Our target is a transcriptional regulator from Micromonosporaceae, or possibly one domain of it, with this sequence: MAETLTALHGPTEGTVTLPRHLDWSGQAEYDLDRPARLASMYKVVLTEASTAEDLHTWLDADLLRRLWPTLWLPPQLRQRWEEAFPELAATRSNAA

The binder is a nanobody, numbered sequentially along its chain, and it starts as: QVQLQESGGGLVQAGGSLRLSCVASGRSISTLTNVWFRQAPGKERKFVAAITRRKITYAESVKGRFTISRDNAKNTVHLQMNSLKPEDTAVYYCHSVDPSRGEQYWGKGTQVTVSS

Folding the sequences together gives this model.
């Protein structure tokens, strides 16, 4: 789990290549200027991160807040993040 | 291949200041994410501060006391550490990430010791 959302210092634009421990697919390049690819990278990092530093290195706080309402995540993972960072839960308060 | 070399560590009394430097060679740092971490003895490595092309972030424990900056002309990243506390005692590591290549680089670290 990340220490705080302000510790997230990942890239926000351009082409990103994830390291192998996060993405084994052989298609680890993501063009962050394309919304579907940005969302895909975030799902991969959130689901595959093994350390706080994986999250800090590859995610950005503003992008995470923006994407959060629409990301398709396992319910237990989503719950853990929203418990740790209530501001993420707030991004979904009107989604019902 | 990027090589990183930290300097500027040492012994300082609580309340004092130190300025760490990390000189990169092999390529320009202007497109990299540059990060400082620290590791106290017997503890896990912790994030301190980062500078990207777009923004600067800090760990909550150092916000307001530490300032990260970089000098692209000298290919150097700095960490200005003010109001130092004994809890800041650690080995400080420079870290660089090339997001486009998925590559990461680490320096060898520099010791900072803050006495009370």
């Amino acid at each position: 789990m990340a220490e705080t959302l302000t510790a997230l210092h990942g890239p926000t634009e351009g082409t990103v290549t994830l390291p192998r421990h996060l993405d084994w697919s052989g298609q680890a390049e993501y063009d962050l200027d394309r919304p579907a690819r940005l969302a895909s990278m975030y799902k991969v990092v959130l689901t595959e991160a093994s350390t706080a530093e994986d999250l800090h290195t590859w995610l950005d706080a503003d992008l995470l807040r923006r994407l959060w309402p629409t990301l398709w995540l396992p319910p237990q993972l989503r719950q853990r993040w929203e418990e740790a960072f209530p501001e993420l839960a707030a991004t979904r308060s009107n989604a019902a | 291949q990027v090589q990183l070399q930290e300097s500027g560590g040492g012994l300082v009394q609580a309340g004092g200041s130190l300025r760490l430097s990390c000189v990169a060679s092999g390529r320009s740092i202007s497109t990299l994410t540059n990060v400082w971490f620290r590791q106290a003895p017997g503890k896990e490595r912790k994030f301190v501060a980062a500078i990207t092309r777009r923004k600067i972030t800090y760990a909550e424990s150092v916000k307001g006391r530490f300032t990260i900056s970089r000098d692209n002309a000298k290919n150097t990243v700095h960490l200005q550490m003010n109001s130092l506390k004994p809890e800041d005692t650690a080995v400080y590591y420079c870290h660089s990430v090339d997001p486009s290549r998925g590559e990461q680089y680490w320096g060898k670290g520099t010791q900072v010791t803050v006495s009370s």

The site combines a loop around target H9 to E13, a short strand from T15 to T17, and helical residues including E53, T57 and W58. Every structure here is computed, and every effect comes from a model's assessment of the interface, not from measurement.

We begin with R54->E in the binder's CDR2, where the arginine forms a salt bridge with target E13. Predicted affinity holds about level, so we keep the starting design. The glutamate hydrogen bonds to target T12, which may offset placing its negative charge near E13.

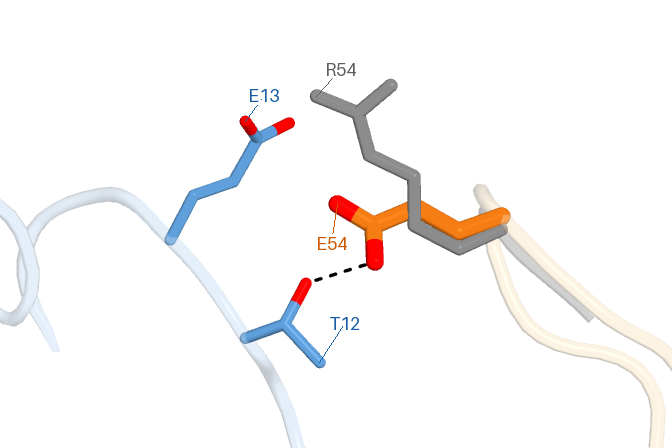
R54->E beside target T12 and E13, with the old side chain gray, the new one orange and target residues blue. Only one of the repeated predictions is pictured each time, with dashes for its possible hydrogen bonds; the description keeps to bonds found in a majority of the models.

In CDR3, P99->V replaces a proline that rests on target P11 and shares a backbone hydrogen bond with T17. Predicted affinity rises, making this the best design so far. Valine keeps both contacts and also reaches target V16 and W58. Its branched side chain probably fills this hydrophobic patch better, although binder T52, R53 and V97 lose contacts.

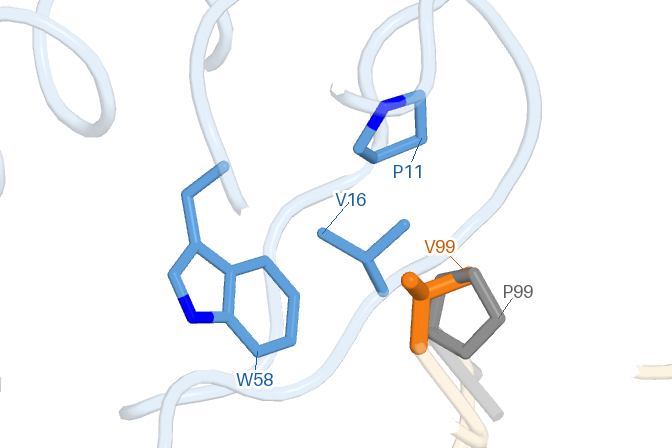
P99->V with target P11, V16 and W58.

Building on that, V35->L + Q104->N changes residues that graze target H9 and H21, respectively. Predicted affinity falls sharply, and we drop the pair. The model cannot place this binder reliably, so the contacts offer no explanation.

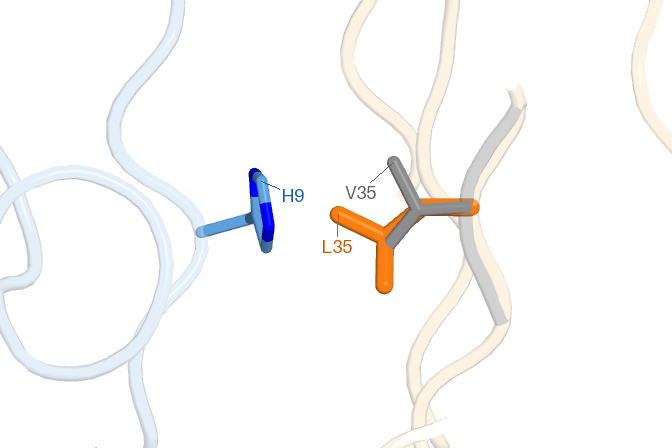
V35->L near target H9, with the variant laid onto the earlier design's pose.

Next is R54->K + S100->A. The arginine now bonds with target T12 and E13, and the serine's backbone with T17. There is little change in predicted affinity, and neither replacement is kept. Lysine preserves the salt bridge to E13 and alanine the backbone bond, so they appear to do much the same jobs.

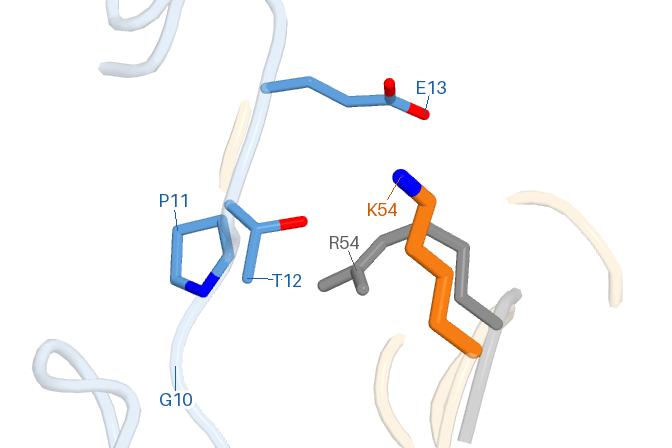
R54->K beside target G10 through E13.

With Y58->L + R101->F, we change residues that only brush target T6 and T17. Predicted affinity falls, so both are discarded. The new side chains are just as peripheral, while binder R54 loses its salt bridge to target E13. That loss may contribute, but we cannot assign it to either replacement.

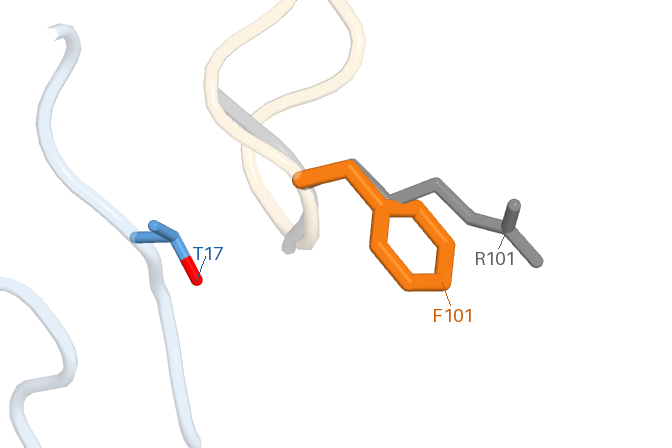
R101->F next to target T17.

G102->K replaces a CDR3 glycine whose backbone pairs with that of target T17. The result is a large fall in predicted affinity, and glycine stays. No dependable binding arrangement emerges. Plausibly, lying so close to the strand requires glycine's small size or its unusual backbone freedom.

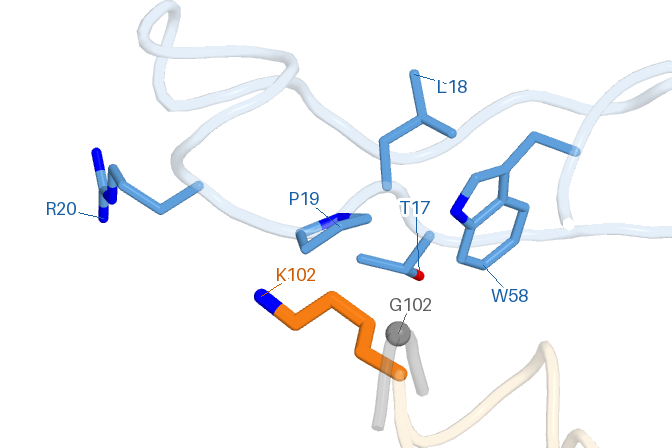
G102->K with target T17 through R20 and W58.

Just before that glycine, S100->I + R101->F changes the serine bonded to target T17 and the arginine that skims it. Predicted affinity falls, and we set the variant aside. Isoleucine still bonds to T17 through its backbone and phenylalanine makes little contact, leaving the fall unexplained. Both variants carrying F101 fare worse, though neither tests it alone.

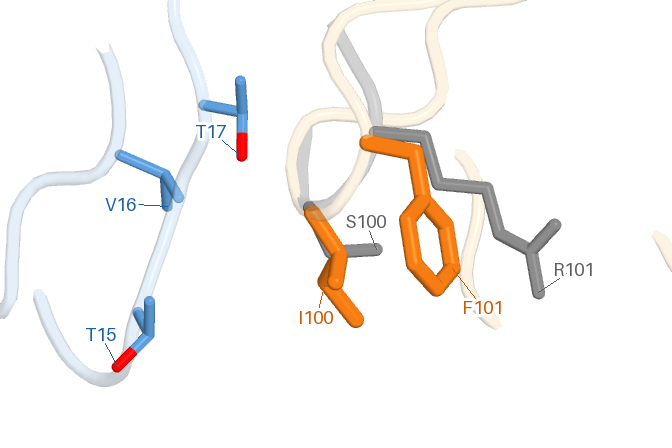
S100->I + R101->F along target T15, V16 and T17.

Over in CDR1, T33->R lengthens a residue in faint contact with target H9. Here predicted affinity falls, so threonine remains. Yet the arginine hydrogen bonds to the backbone of target H9 and G10 and lies against G10 and P11. Perhaps immobilizing a long, charged side chain and stripping its water costs more than those contacts return.

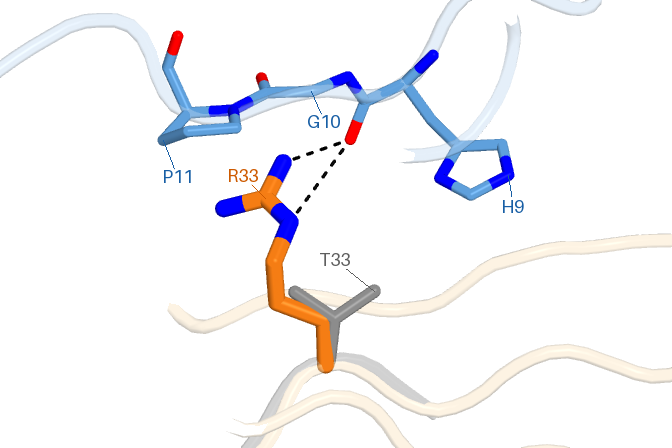
T33->R beside target H9, G10 and P11.

R53->V + V97->S changes a CDR2 arginine with no consistent partner and a CDR3 valine that sits against target T57. Predicted affinity falls steeply, and neither goes forward. The model finds no convincing placement for the binder. Losing valine's nonpolar surface is a possible cause, but this pair cannot establish that.

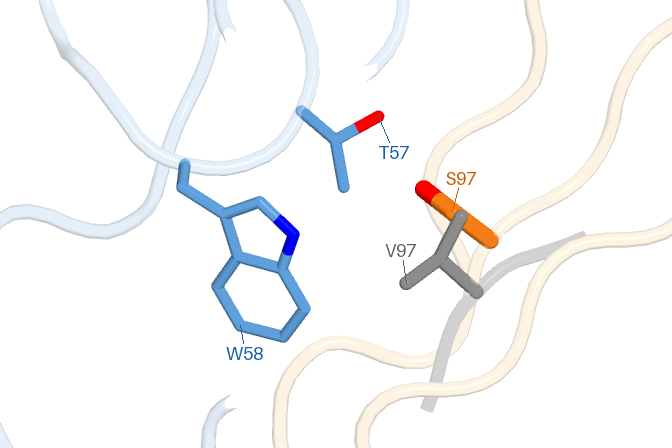
V97->S with target T57 and W58.

Now R54->E returns, this time with V99 in place and the arginine bonded to both target T12 and E13. Predicted affinity rises, and the glutamate is carried forward. Although still near the negative E13, it nestles against T12 and hydrogen bonds to both its side chain and backbone. This closer fit may explain why a replacement that was neutral in the starting design helps here.

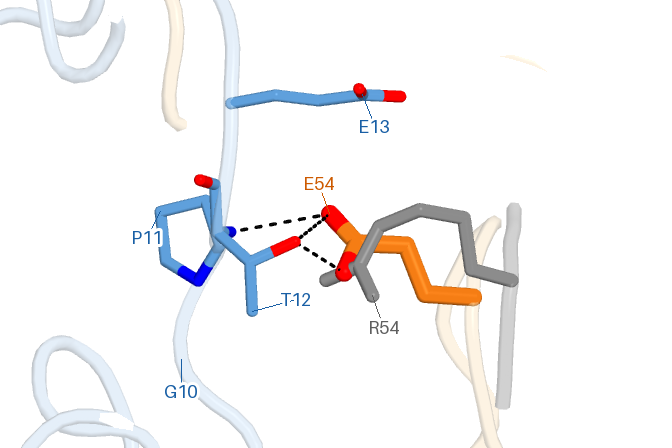
R54->E beside target G10 through E13.

In T57->K + S100->K, the binder's own T57, in CDR2, lightly touches target T6 through H9, while S100 bonds to target T17. We see predicted affinity rise, and both lysines join the best design so far. K57 lies against target H9, and K100 retains the backbone bond. Binder V35, F47 and E54 also gain contacts with target H9, E3 and P11, respectively. Positive charge may suit this acidic site, though we cannot divide the credit.

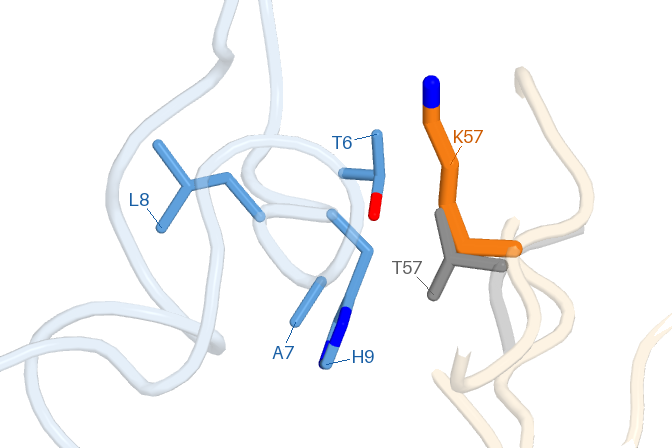
Binder T57->K with target T6, A7, L8 and H9.

E54->R + K100->S restores two original residues, replacing the glutamate on target P11 and T12 and the lysine bonded to T17. Predicted affinity falls, so E54 and K100 stay. Arginine recovers the salt bridge with target E13, and serine keeps the backbone bond. Losing the fit against T12 is a likely contributor, given the earlier gain from glutamate alone.

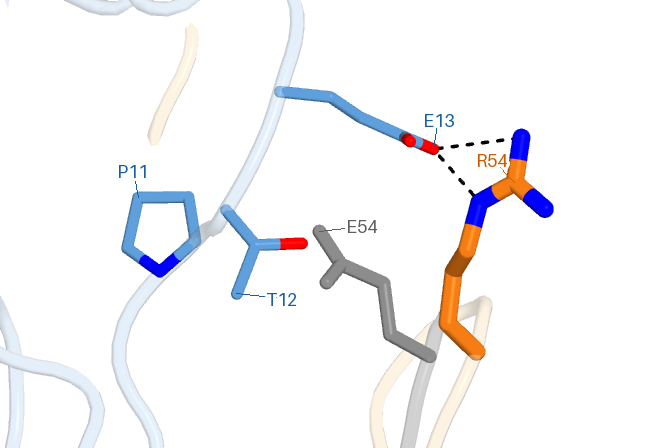
E54->R near target P11, T12 and E13.

V35->A trims a CDR1 side chain resting on target H9. Predicted affinity is essentially unchanged, and we keep valine. Alanine hardly reaches H9, but binder V97 gains contact with target W58, and binder W106 with target E53, which may compensate.

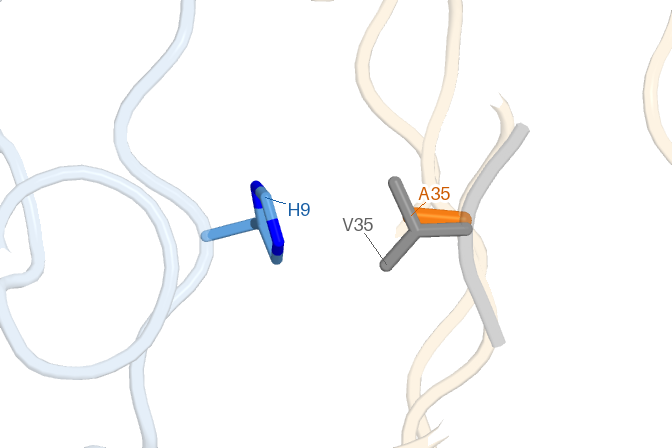
V35->A next to target H9.

Now take V97->S alone, replacing the valine against target T57. Predicted affinity falls a long way, and valine is retained. The smaller, polar serine scarcely meets T57, suggesting that nonpolar packing matters here. This replacement could also account for the earlier fall when it was paired with R53->V.

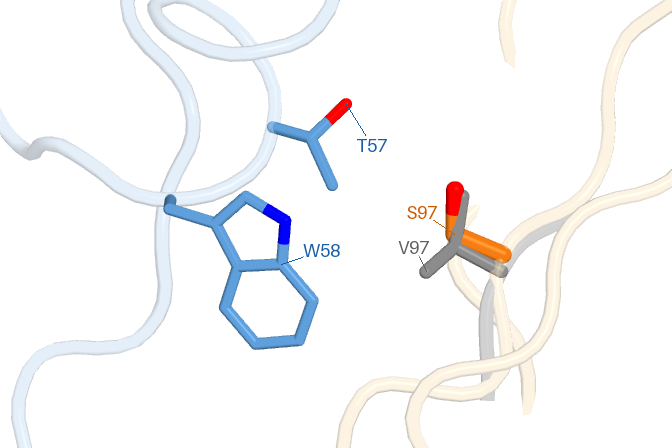
V97->S beside target T57 and W58.

H95->R + Q104->E changes both ends of CDR3, where histidine has no stable target contact and glutamine grazes target H21. Predicted affinity rises, and we carry both forward. Arginine hydrogen bonds to target T57, glutamate settles on P19 despite the nearby negative charge of target D54, and binder V97 regains target W58. Arginine's reach and the added packing could each be responsible.

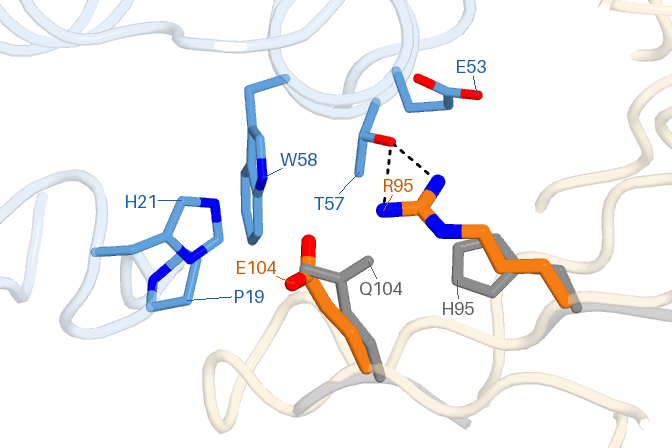
H95->R + Q104->E with target P19, H21, E53, T57 and W58.

Back in CDR2, E54->P removes the glutamate that contacts target P11 and hydrogen bonds to T12. This brings a fall in predicted affinity, so glutamate stays. Proline makes no lasting contact, and neighboring binder K55 loses its hold on target H9 and G10. The rigid ring cannot supply glutamate's hydrogen bonds and may also reshape the binder's loop.

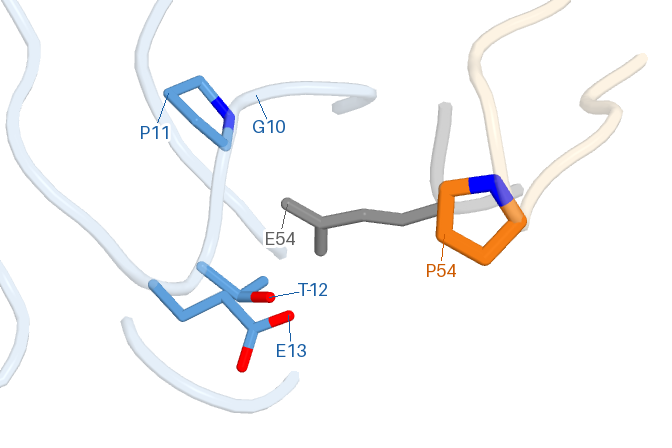
E54->P beside target G10 through E13.

V97->T + E104->L replaces the valine on target T57 and W58 and the glutamate on P19. Predicted affinity falls, and the pair is left behind. Threonine keeps only W58, while leucine leaves P19 and merely brushes W58. Salt bridges rearrange elsewhere too, so lost packing is a reasonable explanation but not the only one.

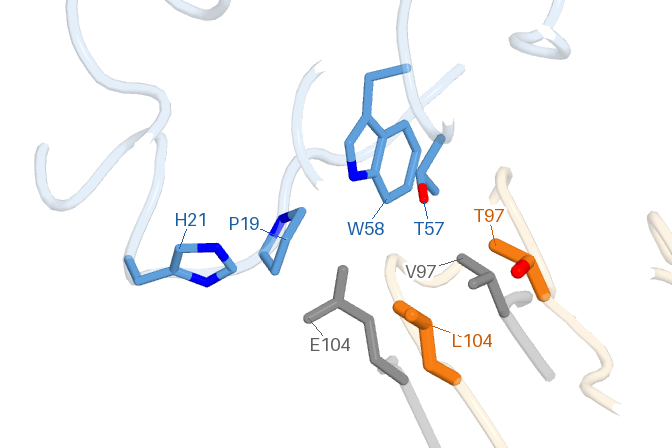
V97->T + E104->L with target P19, H21, T57 and W58.

In E54->H + R95->T, we replace the glutamate against target P11 and T12 and the arginine bonded to target T57. The fall in predicted affinity is large, and we keep neither. Histidine bonds to target E13 instead, threonine finds no steady partner, and packing against target H9, W58 and P19 is reduced. The variant seems to loosen two parts of the interface at once.

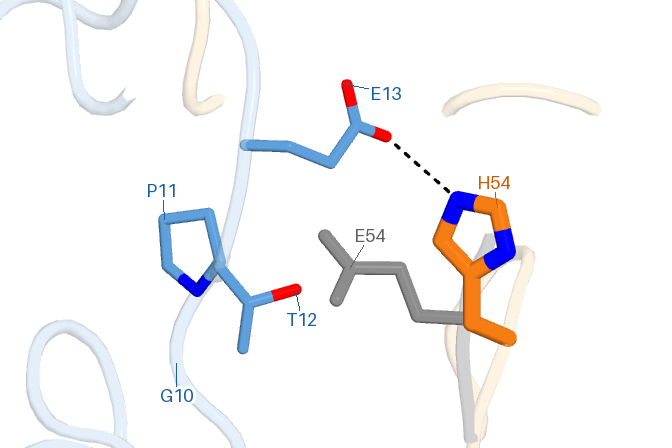
E54->H near target G10 through E13.

R95->H + V99->P returns two CDR3 positions to their starting residues, removing the arginine on target T57 and the valine on P11, V16 and W58. Predicted affinity falls sharply, so the best design so far stands. Histidine only skims T57, and proline keeps W58 and the backbone bond to T17 but misses P11 and V16. Both losses may matter, in line with the earlier gains at these positions.

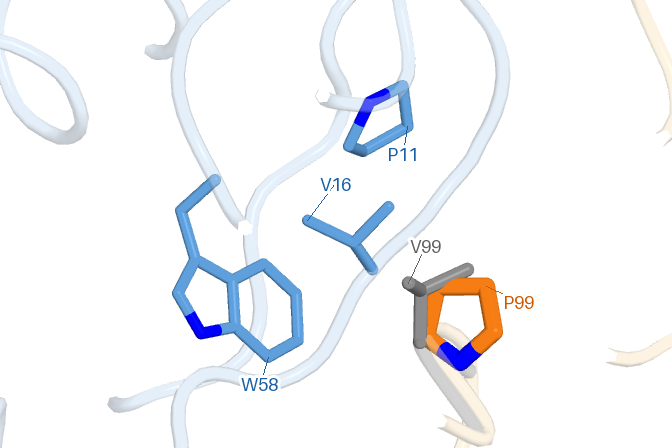
V99->P with target P11, V16 and W58.

The best design overall carries R54->E + T57->K + H95->R + P99->V + S100->K + Q104->E. Its predicted affinity is far above the starting design's, and its interface is modelled with confidence. Its sequence is: QVQLQESGGGLVQAGGSLRLSCVASGRSISTLTNVWFRQAPGKERKFVAAITREKIKYAESVKGRFTISRDNAKNTVHLQMNSLKPEDTAVYYCRSVDVKRGEEYWGKGTQVTVSS

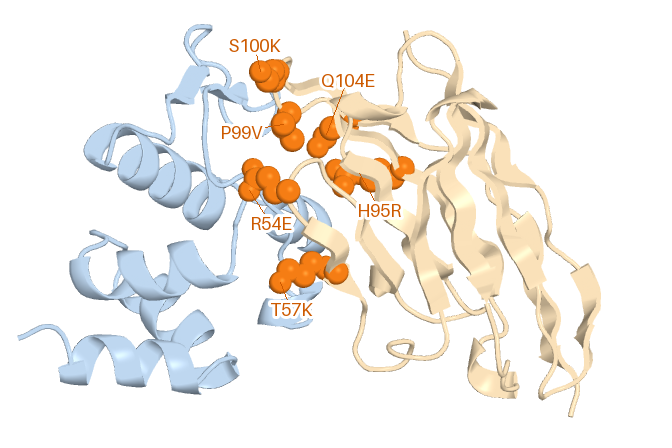
The final complex, with the target pale blue, the binder pale orange and side chains that differ from the start as orange spheres.

So what does this target want? The predictions favor a CDR3 with compact, branched hydrophobic residues: V97 against target T57 and W58, and V99 against P11, V16 and W58. The backbone at binder positions 99, 100 and 102 bonds to target T17, with glycine preferred over lysine at 102 and more latitude at 100. Binder R95 and E104 are favored as a pair, reaching target T57 and P19.

In CDR2, once V99 is present, the predictions favor a glutamate at 54 that hydrogen bonds to target T12 over an arginine that pairs with E13. Lysines at binder 57 and 100 help when introduced together. Around these, binder V35, F47, A50, T52 and K55 surround target H9, while binder R45 and K55 form salt bridges with target E53 and D60, although of these only V35 is ever varied.

The predictions argue against serine at 97, proline at 54 or 99, arginine at 33 and, less certainly, phenylalanine at 101. They also caution that an added contact or a matched charge need not raise predicted affinity, and that a replacement's value can depend on the design around it.